# Interface replacements in a minibinder against a Syntrophoarchaeum NYN domain-containing protein

Target sequence: MSGERSMVVAPFEKIAIFIDGWNFAKQAMEYLRREVDFAKLLDFLSKDAFLLRAFYYIGEETEPEERSKIQPFLTWLRRNGYKVITKPIKTFINEDGEPVKKADFDVDIAIDMFDLADKVDRVILISGDGDFTKLIDRVGMKGVRTQVISYWGRGKGPTAPELIEAADEFTDLEEIIDKIARSG

Starting binder sequence: MTLEEFARAARFVQRVARLAFRRYQEGDIDRAELERIEEAAFEVYRRARNPGRLSPEGKREVADEMYVFARLWVELGGDPDDPDAQLFRRLRRQ

The target is a NYN domain-containing protein from Syntrophoarchaeum, or possibly one domain of it, and the binder is a 94-residue minibinder. The site centres on the target loop carrying D48, A49, F50 and L51, flanked by the basic residues K14, R53, R79 and K83. The binder meets this surface with its first two helices.

All structures and outcomes here are computational predictions, not measurements, and real binding may differ. Each step makes one or more replacements in the incumbent, the best design so far, and is compared with it.

## Helix 1 and the basic flank

Step 1 combines R18→W, F21→E and R46→L, and the variant scores far below the starting design. Binder W18 gives up a hydrogen bond to target S46 for one to the L51 backbone, and lies against L51, N80 and G81. Binder E21 forms a salt bridge with target R53 but loses the phenylalanine's contact with K83, while binder L46 rests more fully on target F12. Elsewhere, binder Q14 loses its bond to the target A49 backbone. The new contacts apparently cannot offset the losses, though no single replacement can be blamed.

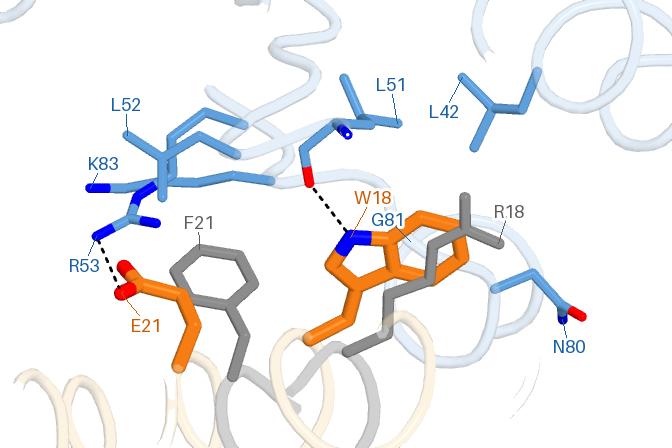
R18→W and F21→E near target L51, R53, N80 and K83, with old side chains in gray, new ones in orange and target residues in blue. Throughout, dashed lines are the polar contacts of just the one model drawn; only those that persist from model to model count as bonds in the text.

Step 2, F21→Y, gives a poorer predicted binder. The phenylalanine in helix 1 lies against target strand residues R53 and K83, whose long side chains offer a ring some nonpolar surface. Tyrosine keeps only R53, and hydrogen bonds from binder Q14 and R18 are lost, although new polar contacts appear along helix 2. The added hydroxyl may shift how the ring sits.

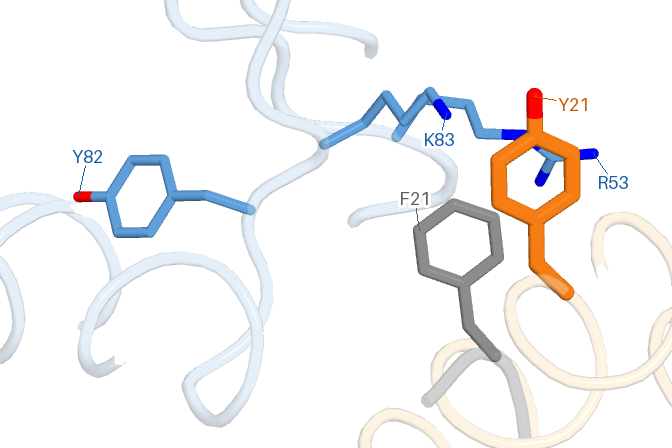
F21→Y beside target R53, Y82 and K83.

With R22→Y in step 3, the modelled interaction gets stronger. The original arginine in helix 1 touches target R79, bringing like charges together. Tyrosine lies along both R78 and R79 of the target and hydrogen-bonds to R79, so the gain probably reflects relief of repulsion together with broader packing. Y22 is carried forward.

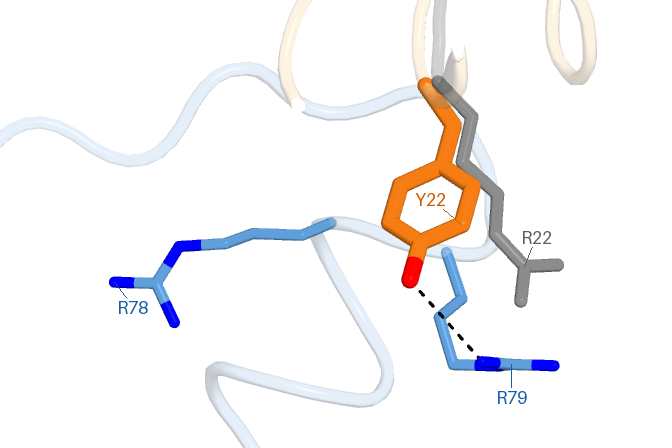
R22→Y beside target R78 and R79.

Step 4 introduces R11→H and ranks about level with the incumbent. Neither side chain makes a lasting target contact from this helix 1 position, which fits the lack of effect. R11 stays.

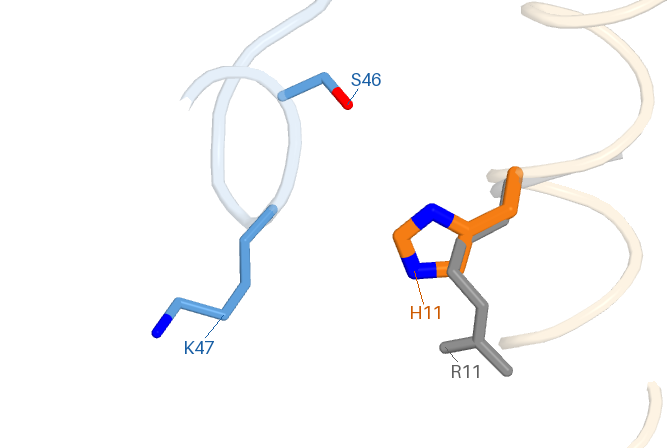
R11→H, shown with target S46 and K47.

## The F50 loop and neighbouring strands

Step 5 makes A41→R, N50→D and R53→K in the binder, and the result ranks far lower. In the incumbent, A41 of helix 2 sits against target F50, loop residue N50 touches target F12, and the binder's own R53 has no steady partner. The variant cannot be placed reliably on the target, so its contacts are unknown. Crowding of target F50 by a long, charged arginine is plausible but is not tested alone.

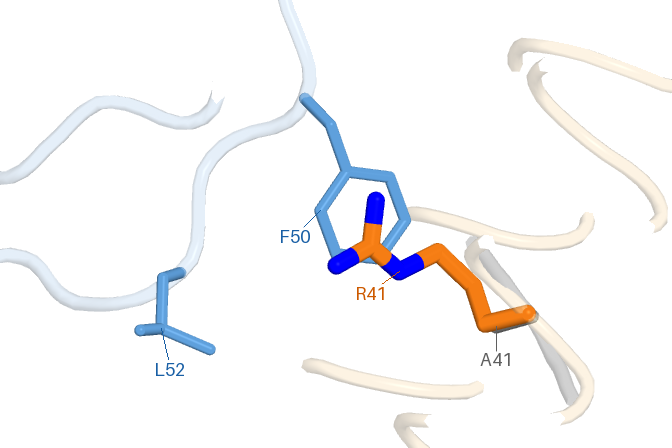
A41→R near target F50 and L52, with the variant superimposed on the earlier design's pose.

In step 6, the binder replacements Q25→W, R46→V and R53→G make the modelled interaction much weaker. W25 in helix 1 keeps the contact with target K83 and reaches I85, V46 still touches target F12, and G53 has no steady contact. Binder Q14 loses its hydrogen bond to the target A49 backbone. These modest changes do not readily explain so large a fall.

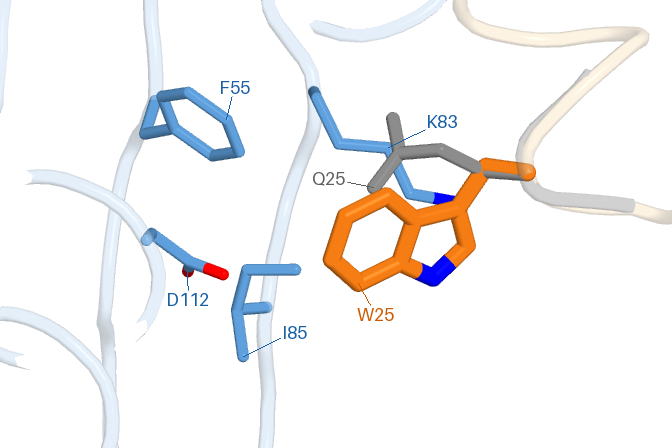
Q25→W near target F55, K83, I85 and D112, with the old binder superimposed on the new pose.

Step 7 brings together E38→V, F42→L and N50→E, and scores far below the incumbent. In helix 2, V38 cannot keep the salt bridge to target R53 and only grazes L52. Binder L42 retains target F12 and F50 but loses K14, and binder E50 touches target A10 instead of F12. The salt bridge from binder R49 to target D48 also disappears. Lost charge pairing and reduced packing may both contribute.

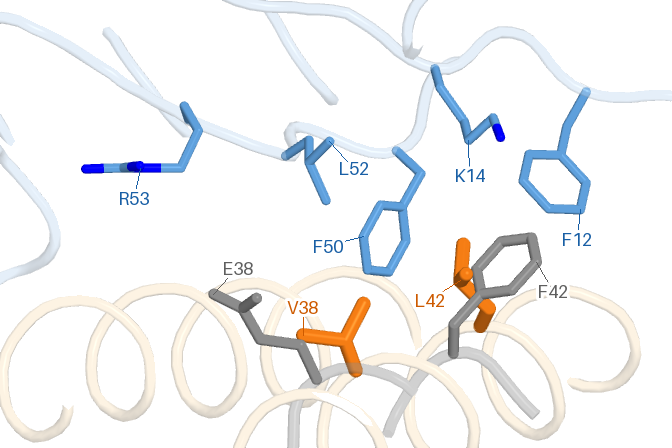
F42→L and E38→V among target F12, K14, F50, L52 and R53.

The pair Q25→H and R46→K, in step 8, ranks lower. Both positions keep their target partners, K83 and F12 respectively. The visible loss is again the bond from binder Q14 to the target A49 backbone, which may signal a small shift in pose but leaves the cause uncertain.

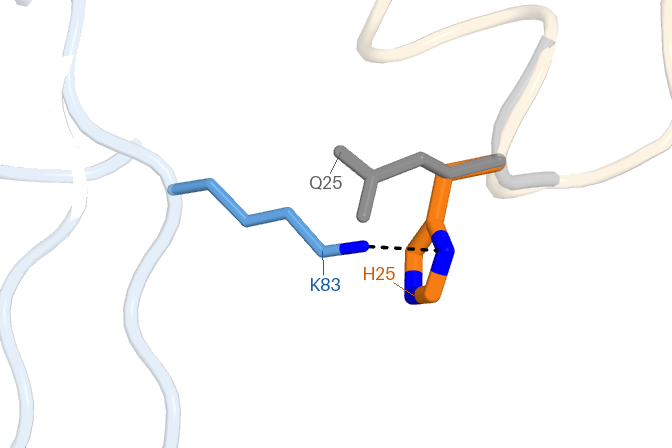
Q25→H beside target K83, with the old binder superimposed on the new pose.

Step 9, F21→V, yields a poorer predicted binder. The short, branched valine touches target R53 but no longer reaches K83. Glutamate and tyrosine lose the same contact, suggesting that phenylalanine suits this position because it spans both target side chains.

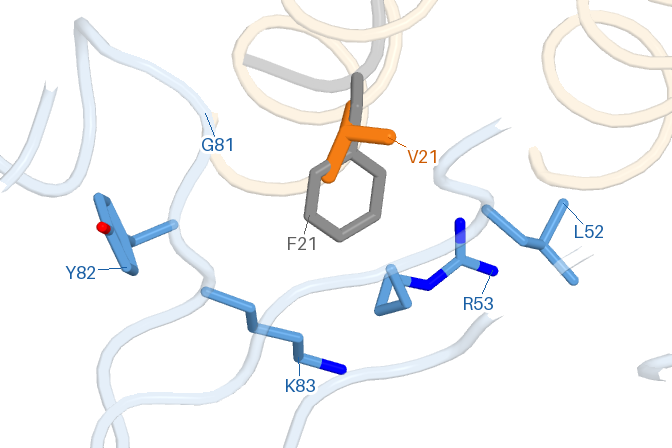
F21→V near target L52, R53, Y82 and K83.

Step 10 pairs Q14→F with L34→Q and ranks far lower. In the incumbent, Q14 of helix 1 hydrogen-bonds to the backbone of target A49 and L51, whereas L34 of helix 2 only brushes target R53. No dependable arrangement emerges for the variant. A phenylalanine side chain cannot make those hydrogen bonds, so position 14 is the likelier cause, although the replacements are not separated.

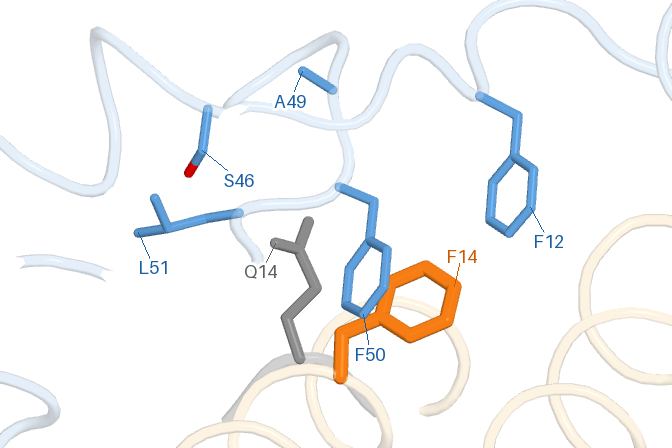
Q14→F near target S46, A49, F50 and L51.

## Helix 2 and the surface around F12 and F50

After E38→A, A41→G and N50→S in step 11, the modelled interaction is much weaker. Each side chain shrinks: A38 loses the salt bridge to target R53, G41 scarcely reaches target F50, and S50 only skims target F12. The thinner interface probably accounts for the fall, and glycine may also destabilize helix 2.

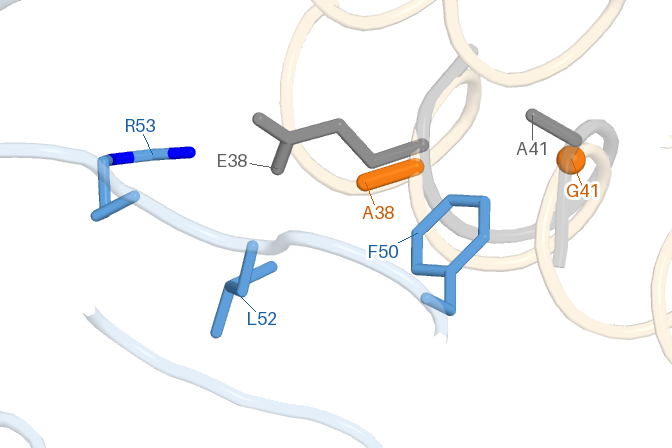
E38→A and A41→G facing target F50, L52 and R53.

Step 12 makes Y45→L and R46→S, and the variant scores above the incumbent. Binder Y45 lies against target A49 and F50 and hydrogen-bonds to the A49 backbone. Leucine gives up that bond but touches both F12 and F50 of the target. Binder S46 maintains the contact with F12, and binder A17 now meets F50. A nonpolar side chain joining the two aromatic rings may be the benefit, though neither replacement is tested alone. Both are carried forward.

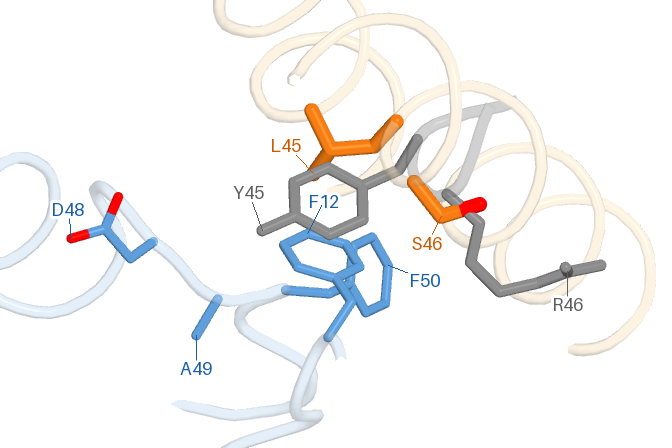
Y45→L and R46→S beside target F12, D48, A49 and F50.

Step 13 applies Q14→N, L45→W and S46→K, producing a better predicted binder. The shorter N14 keeps the hydrogen bond to the target L51 backbone and rests against F50 and L51, but lacks the incumbent's bonds to target S46 and A49. Binder W45 retains target F12 and F50 while extending over D48 and A49, and K46 still touches F12. Binder A17 leaves target F50, and binder R18 loses a salt bridge to target D43. The broad indole ring may outweigh these losses, but the gain belongs to the set, and all three replacements enter the incumbent.

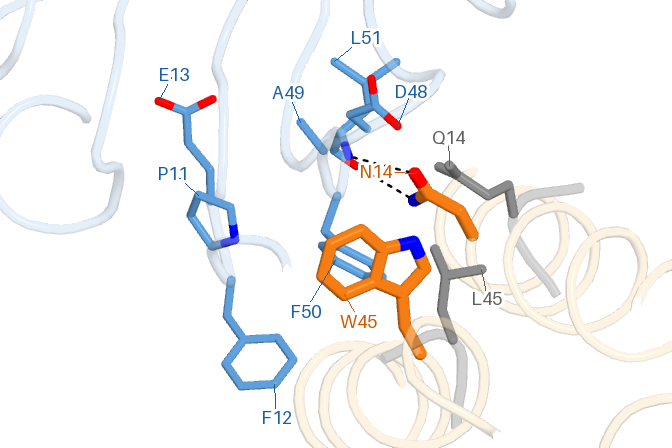
Q14→N and L45→W around target F12, D48, A49, F50 and L51.

K46→R, in step 14, leaves the ranking essentially unchanged. Both long, basic side chains lie against target F12 and appear interchangeable in this setting. The incumbent keeps K46.

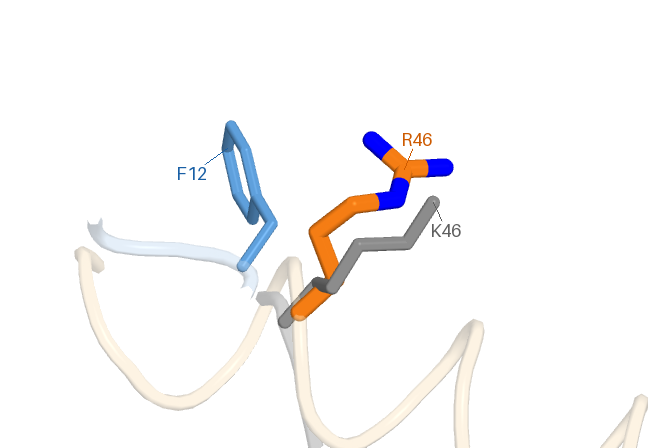
K46→R beside target F12.

## The interface rim and the contact with F50

Step 15 combines A41→M with N50→Y and scores below the incumbent. Binder M41 still touches target F50, and Y50 turns a glancing loop contact into packing against target P11 and F12. Binder N14 gains a bond to the target A49 backbone but loses its packing on L51, while binder A17 and R18 regain target F50 and D43. The mostly added contacts do not explain the decline, although methionine may be too bulky so close to F50.

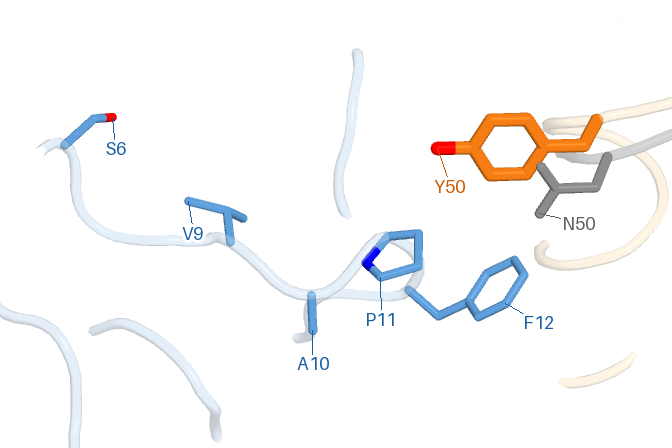
N50→Y near target V9, A10, P11 and F12.

With E4→L, Q25→R and L34→M in step 16, the modelled interaction gets weaker. The contacts hardly change: binder position 4 has no steady partner, 25 stays on target K83, and 34 remains at the fringe of target R53. Placing arginine next to a lysine could be unfavorable, but the contacts establish no cause.

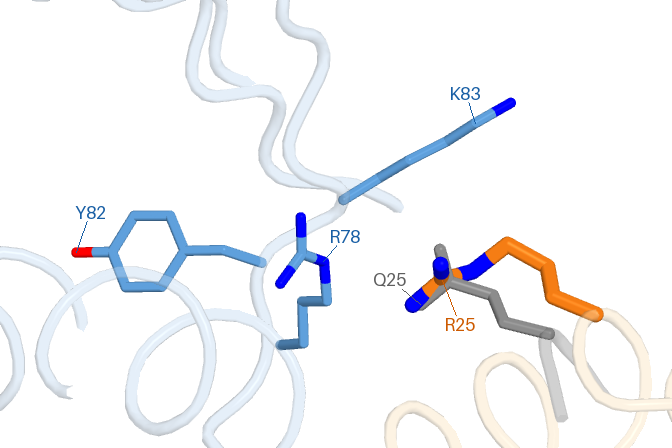
Q25→R near target R78, Y82 and K83.

Step 17 introduces Y22→Q and A41→R, giving a far poorer predicted binder. It removes the ring that lies along target R78 and R79 and puts a large, charged residue where alanine meets target F50. The variant's placement is too uncertain to assign contacts. Both variants containing R41 behave this way, which casts suspicion on that arginine, although losing Y22 may also matter.

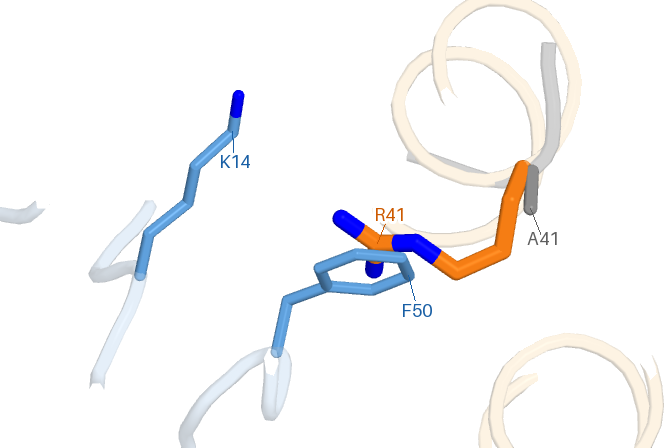
A41→R near target K14 and F50, with the variant superimposed on the earlier design's pose.

Step 18, N50→S, scores about the same as the incumbent and is not retained. Either residue makes only marginal contact with target A10 and F12. This suggests that the fall in step 11 comes mainly from positions 38 and 41, although the surrounding binder sequence differs.

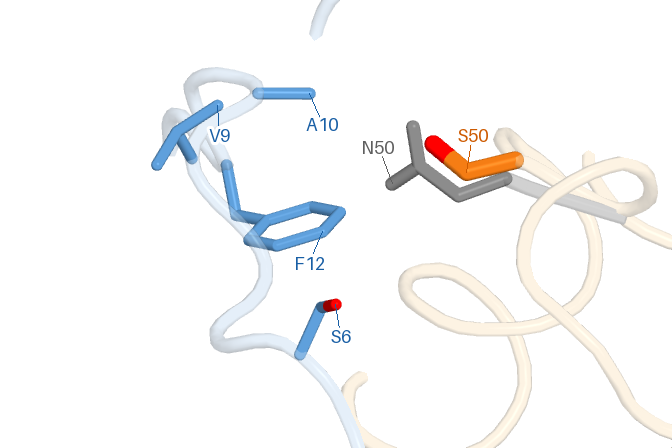
N50→S near target S6, V9, A10 and F12.

## The interface as a whole

The best design is the one from step 13. It carries R22→Y, Q14→N, Y45→W and R46→K relative to the starting binder, ranks far higher, and has a confidently predicted interface.

Final binder sequence: MTLEEFARAARFVNRVARLAFYRYQEGDIDRAELERIEEAAFEVWKRARNPGRLSPEGKREVADEMYVFARLWVELGGDPDDPDAQLFRRLRRQ

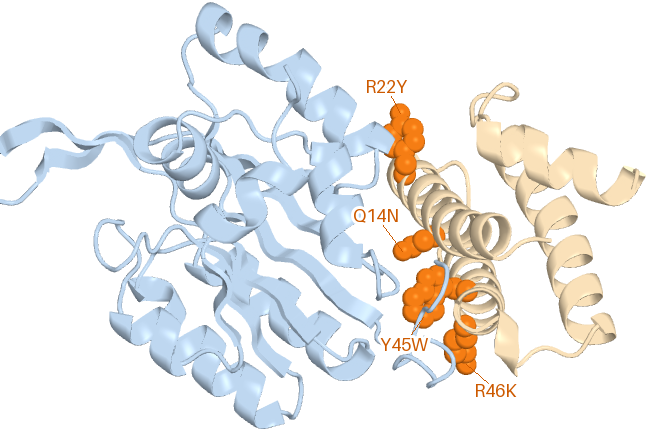
The final complex, with the target in pale blue, the binder in pale orange and side chains that differ from the start as orange spheres.

The predictions favor a binder that surrounds target F50 and F12 with nonpolar side chains from helix 2: a small alanine at 41, phenylalanine at 42 and a large hydrophobic residue at 45, tryptophan in the best design. From helix 1, they favor an amide at 14 that hydrogen-bonds to the target L51 backbone, phenylalanine at 21 spanning target R53 and K83, and tyrosine at 22 along target R78 and R79. Of the gains, only that of Y22 is isolated by a single replacement. Salt bridges from binder E38 to target R53 and from binder R49 to target D48 border this core, while binder positions 11, 46 and 50 tolerate the single replacements tried.

The predictions disfavor arginine at binder position 22, beside target R79, and replacements of F21 that give up target K83. On the less direct evidence of combined replacements, they also disfavor bulky residues or glycine at 41, loss of the acid at 38, and a side chain at 14 that cannot hydrogen-bond to the target backbone.